# Shaping a nanobody against a RelE family toxin

An arginine stands out on one helix of the target, a type II toxin-antitoxin system RelE family toxin from Verrucomicrobiaceae. Its side chain offers both a positive charge and a long hydrocarbon stem, and it lies in a site where helices meet a strand near the N-terminus.

Target sequence: MRSIVFHRRAAKYLSRMPRERAIQVRDALREVAGLANIADHPDIKPMSGNLTGWSRLRVGSYRAILTVIEIDNVLYVDALGPRGDIYKG

Starting nanobody (VHH): QVQLVESGGSLVQPGGSLRLSCAASGRTSDIDFMGWFRQAPGKEREFVAAINLFFSDINYADSAKGRFTLSRDNTKNTVYLQMNSLKPDDTAVYYCAATSVFVINLPGMVFKYWGQGTQVTVSS

All structures and binding outcomes here come from computation, not measurement. Residues are numbered sequentially along each chain, not by an antibody scheme.

That arginine is the target's R26. From the starting binder's CDR2 loop, D57 forms salt bridges with it and with R30, while F54 and F55 rest on the helices. In the binder's CDR3, F102 and I104 make backbone hydrogen bonds with the target's strand, and N105 reaches its N-terminus. Each variant mutates the working design, the best binder so far, and is compared with it.

## CDR1 and the strand edge

What does F33N, in CDR1, do to binding?

Prediction: affinity is much higher. Neither phenylalanine nor asparagine touches the target steadily, so contacts do not explain the gain, though an effect on the binder's own loops is possible. N33 enters the working design.

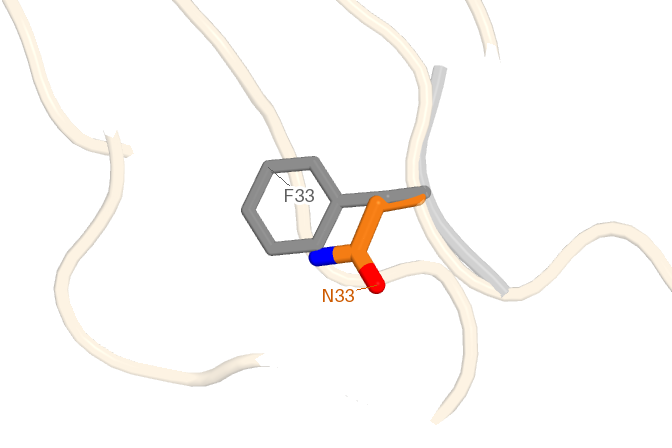
F33N, with no target residue near enough to draw; in the close-ups, old side chains are gray, new ones orange and target residues blue. Here and below, any dashes link polar atoms that lie close in one sampled model; the discussion ignores those that don't recur across predictions.

How does I104L, in CDR3, fare?

Prediction: the variant is expected to be a stronger binder, and L104 is kept. Like isoleucine, leucine hydrogen bonds backbone to backbone with the target's I4 and packs against I4, F6 and R26. With the same partners, moving the branch one carbon outward may simply improve the fit.

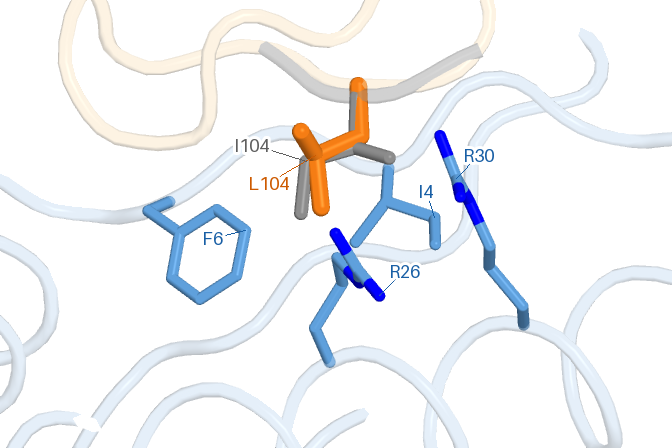
I104L beside the target's I4, F6, R26 and R30.

What happens when L104P and P107N are made together in CDR3?

Prediction: a large loss, so both are dropped. No reliable binding pose emerges. L104 had paired with the target's I4, whereas P107 only grazed S3. Proline lacks the backbone NH used in strand pairing, which makes L104P the likelier cause, but this variant cannot separate the two.

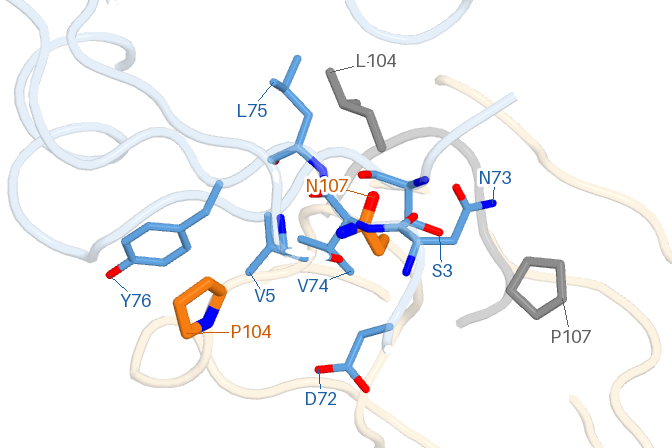
L104P and P107N laid onto the earlier design's pose, near target residues including S3, V5 and D72.

## The helical face and the adjoining strand

How does the binder respond to F54L in CDR2?

Prediction: affinity is lower, and F54 stays. Phenylalanine lies against the target's S15 and A22, with a backbone hydrogen bond to R19. Leucine touches L14 and S15 but loses A22 and that bond. The broader ring may hold the loop in a better position.

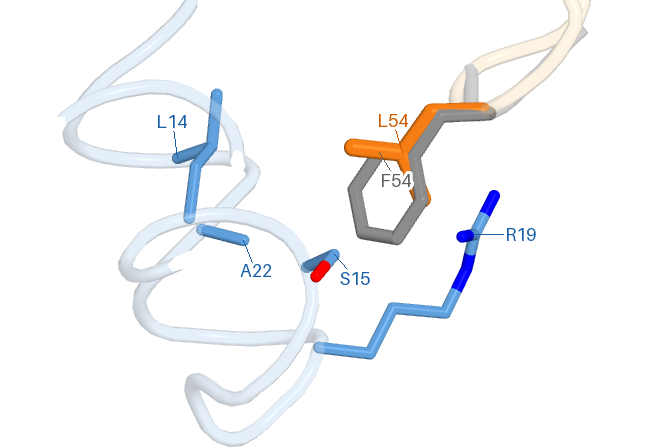
F54L with the target's L14, S15, R19 and A22.

What comes of F102A in CDR3?

Prediction: this is expected to be a far weaker binder, and it is discarded. F102 pairs with the backbone of the target's F6 and covers F6, A11 and L14. With alanine, the model finds no convincing pose, probably because a methyl group leaves that nonpolar patch unfilled.

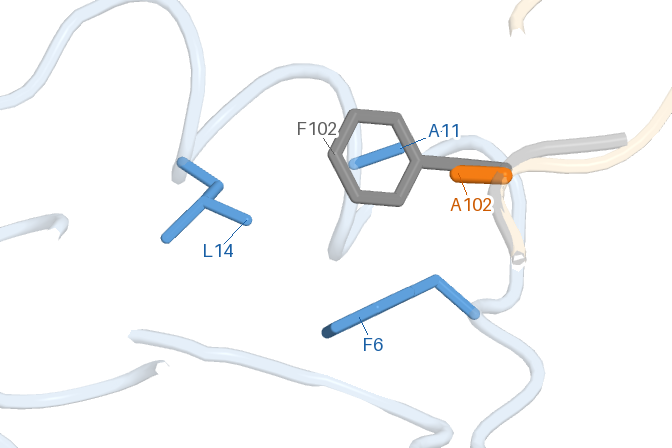
F102A facing the target's F6, A11 and L14.

And L104T, at the strand edge?

Prediction: affinity is much lower, so leucine remains. Its contacts with the target's I4, F6 and R26 give way to an uncertain pose. Threonine can still make backbone hydrogen bonds, which suggests that its short, polar side chain is the problem.

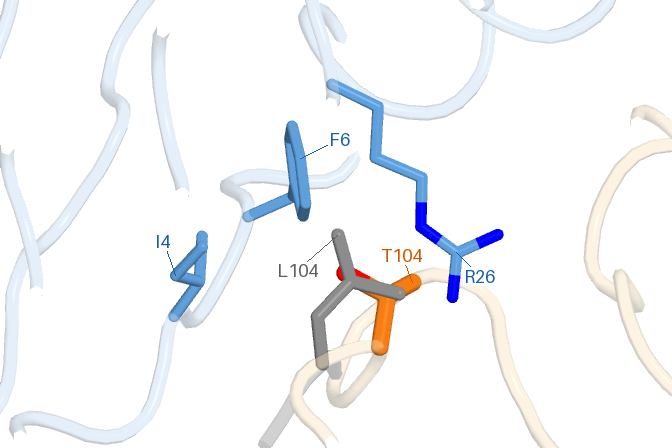
L104T next to the target's I4, F6 and R26.

What is the effect of F55L in CDR2?

Prediction: a large loss, and the mutation is rejected. The F55 ring sits among the target's L14, A22, I23 and R26, while the leucine variant cannot be placed with confidence. Hydrophobicity alone seems insufficient here without the ring's size and flat shape.

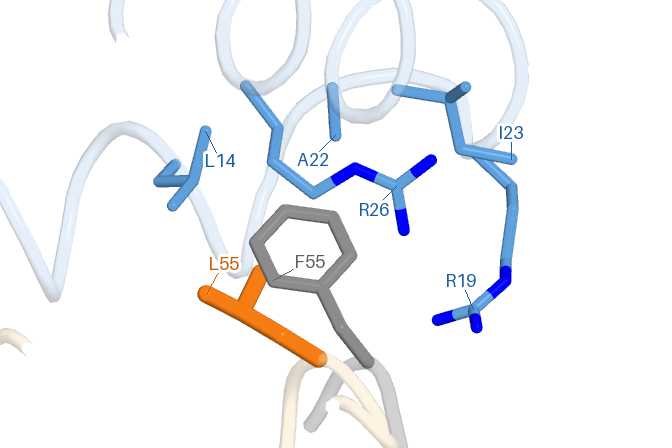
F55L overlaid on the earlier design's pose, among the target's L14, R19, A22, I23 and R26.

What about F55Y at the same position?

Prediction: the variant is expected to bind far more weakly, and F55 is retained. Again no dependable pose appears. Tyrosine keeps the ring, but its hydroxyl may lack room or a hydrogen-bond partner near the target's L14 and I23.

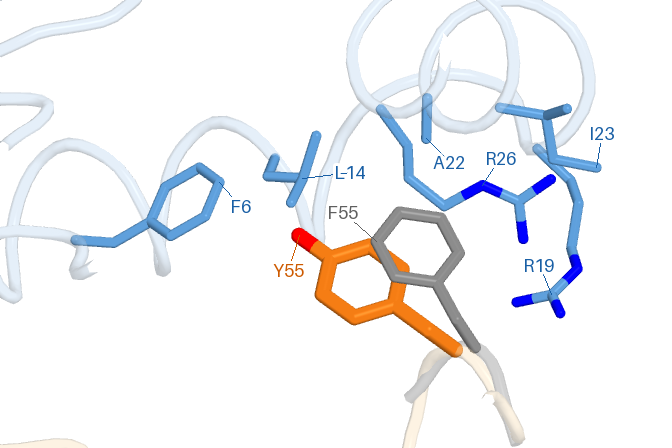
F55Y superposed on the earlier design's pose, with the target's F6, L14, R19, A22, I23 and R26.

Where does L104H in CDR3 leave the design?

Prediction: affinity falls sharply, and histidine is not adopted. The binder loses its well-defined placement. A rigid, polar ring is plausibly a poor match for the surface that leucine covers on the target's I4, F6 and R26.

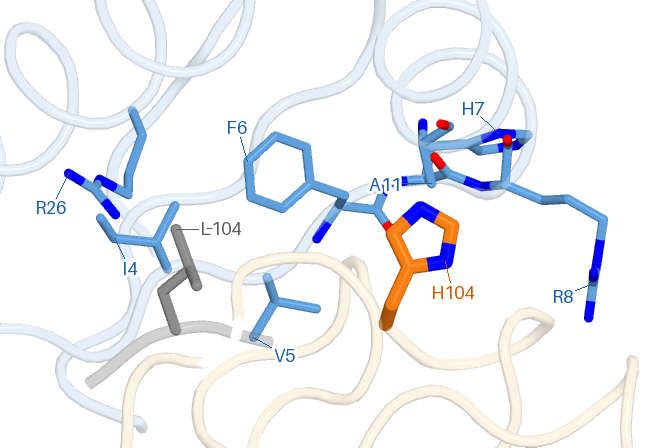
L104H placed on the earlier design's pose, near target residues including I4, F6 and R26.

What follows from D57Q in CDR2?

Prediction: a large loss, so D57 stays. Aspartate rests against the target's R26 and forms salt bridges with R26 and R30. Glutamine touches and hydrogen bonds to R30 alone, and the binder's N105 loses its own bond to R30. A neutral amide apparently cannot replace a negative charge beside these arginines.

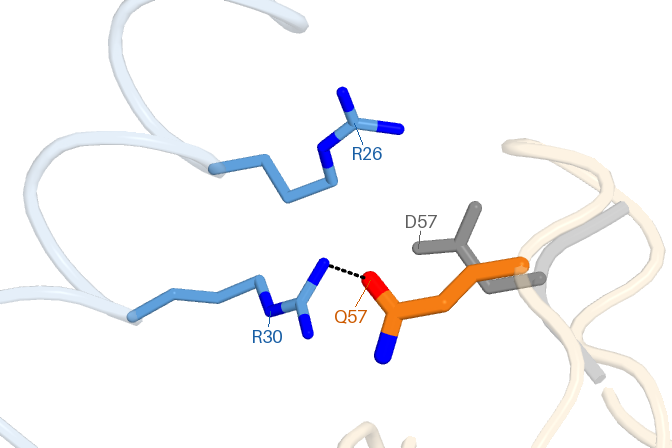
D57Q with the target's R26 and R30.

## The C-terminal side of CDR3

How does M109K affect the binder?

Prediction: affinity is higher, and K109 joins the working design. Neither side chain makes a lasting contact with the target. Lysine may suit an exposed position better than methionine, but the contacts offer no explanation.

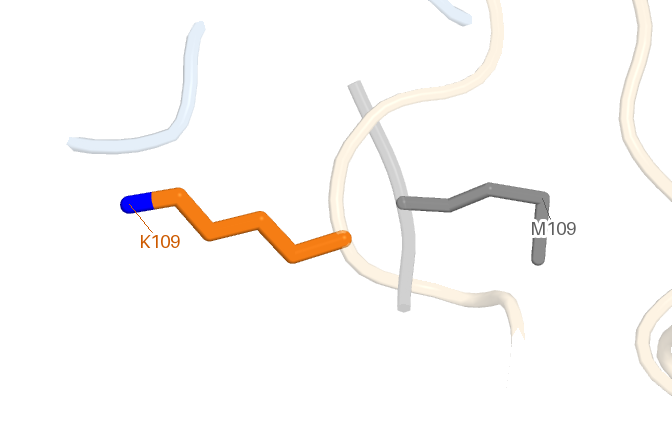
M109K, with no target residue close enough to show.

What do P107R and V110H do as a pair?

Prediction: a gain, and both are carried forward. P107 brushed the target's S3, whereas R107 has no steady partner. H110 packs against the target's V5, which valine hardly reached.

Nearby, the binder's K109 gains a salt bridge with the target's D72. The binder's N105 trades its hydrogen bonds to R2 and R30 for bonds to M1 and S3, and its neighbor L106 releases S3. The loop seems to resettle, and neither mutation can be credited alone.

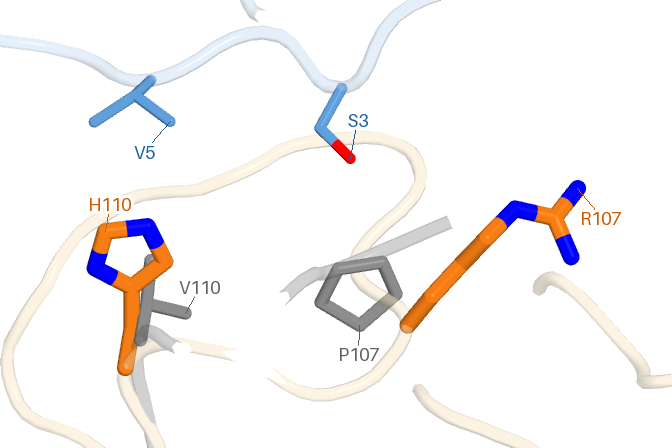
P107R and V110H near the target's S3 and V5.

## Across CDR2 and CDR3

How does F102L play out in CDR3?

Prediction: the variant is expected to be a much weaker binder, and F102 is kept. Leucine preserves the backbone pairing with the target's F6 and the packing on F6 and A11, but misses L14. The binder's N105 also shifts its hydrogen bond from M1 to R2, and D57 gains contact with R30. Together with the alanine variant, this suggests that the side chain must span from strand to helix.

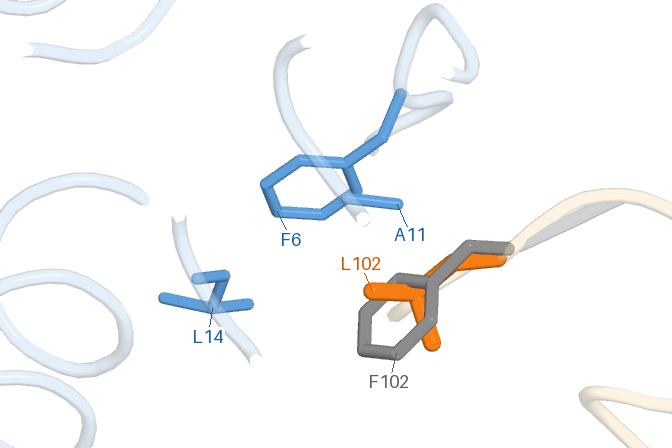
F102L against the target's F6, A11 and L14.

What results from combining D57Y in CDR2 with L104F in CDR3?

Prediction: affinity is far lower, and neither mutation is kept. No trustworthy pose is found. Tyrosine removes the charge that paired with the target's R26 and R30, and phenylalanine may crowd I4 and F6 where leucine fits. Either or both could be responsible.

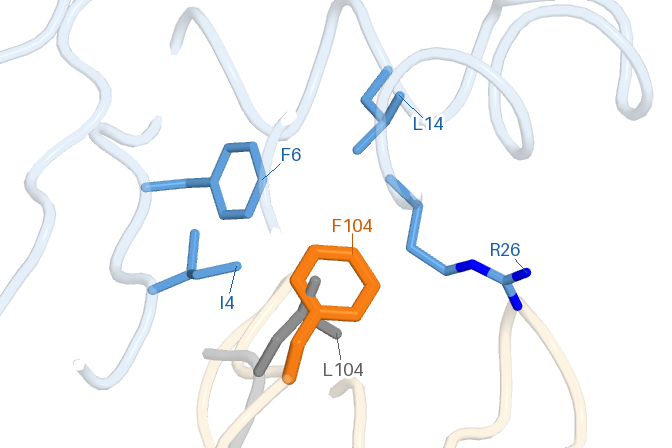
L104F, one mutation of the pair, with the target's I4, F6, L14 and R26.

What does F111M in CDR3 bring?

Prediction: a stronger binder is expected, and M111 goes into the working design. The position has no stable target contact before or after, so any benefit is presumably indirect.

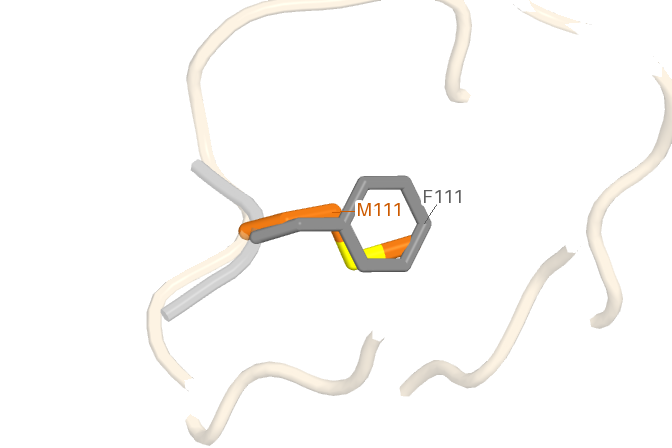
F111M, with no target residue within drawing range.

How does F55I in CDR2 compare?

Prediction: a large loss, leaving F55 in place. Phenylalanine packs against the target's L14, A22, I23 and R26, while isoleucine only skims L14 and R26. The binder's F54 also loses its hold on S15 and R19, and N105 its hydrogen bond to M1. The ring at 55 appears to help seat the wider interface.

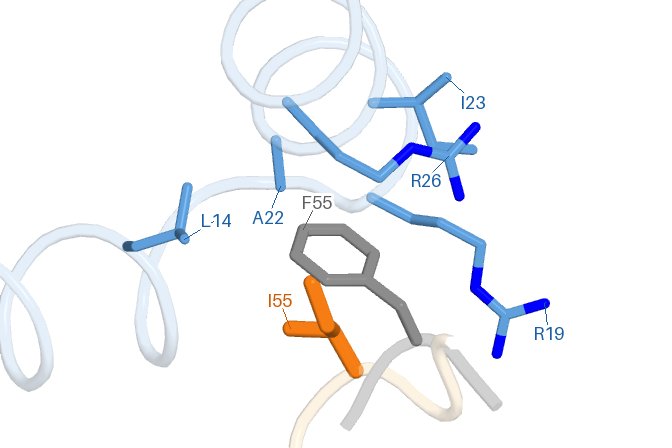
F55I among the target's L14, R19, A22, I23 and R26.

What does N105F change in CDR3?

Prediction: affinity is lower, so asparagine stays. Both residues touch the target's M1 and hydrogen bond to S3 through their backbone. Phenylalanine adds packing on I4 and R30 but cannot make the side-chain hydrogen bond to the M1 backbone. The extra surface seems not to repay that lost bond.

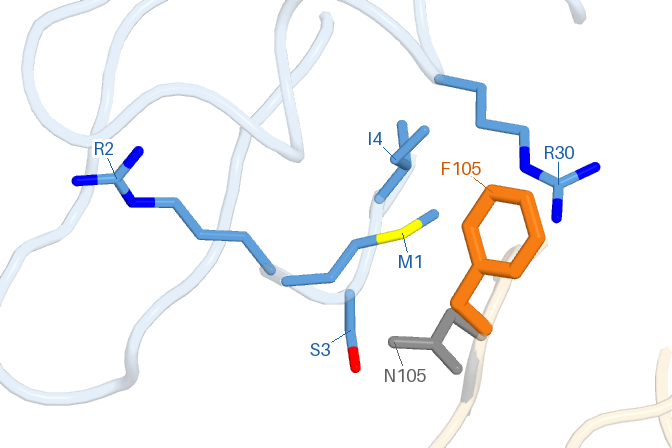
N105F beside the target's M1, R2, S3, I4 and R30.

## What the target wants

The best design carries F33N, I104L, P107R, M109K, V110H and F111M. Its predicted affinity is much higher than the starting binder's, and its interface is modelled with confidence.

Final sequence: QVQLVESGGSLVQPGGSLRLSCAASGRTSDIDNMGWFRQAPGKEREFVAAINLFFSDINYADSAKGRFTLSRDNTKNTVYLQMNSLKPDDTAVYYCAATSVFVLNLRGKHMKYWGQGTQVTVSS

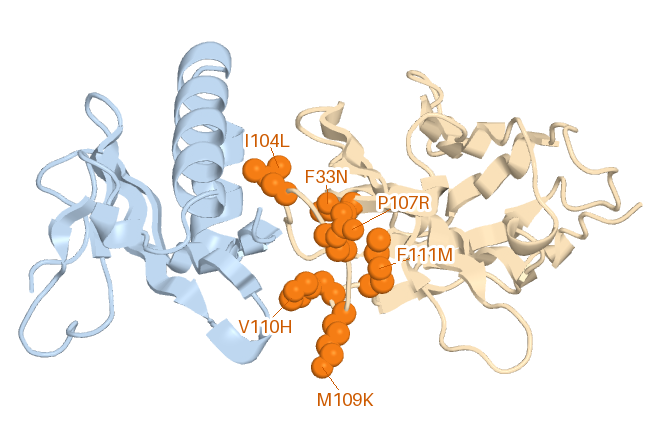
The final complex, with the target pale blue, the binder pale orange and side chains that differ from the start as orange spheres.

On the helices, the predictions favor phenylalanine at binder positions 54 and 55. Position 55 is especially strict, with leucine, isoleucine and tyrosine all giving large predicted losses. They also favor a negative charge at 57, where aspartate faces the target's R26.

Along the strand, they favor backbone pairing from binder positions 102 and 104 to the target's F6 and I4. Position 102 calls for a phenylalanine that reaches the target's L14, and 104 for a medium aliphatic side chain, with leucine ahead of isoleucine. Asparagine at 105 supplies a hydrogen bond to the target's M1, while the binder's V103 and H110 cover V5.

The changes to avoid are smaller side chains at 54, 55 or 102, polar ones at 104, loss of the charge at 57, and phenylalanine at 105. The predictions leave more freedom around this core, at 33, 109 and 111 and in the 107 and 110 pair, although contacts explain those gains only in part or not at all.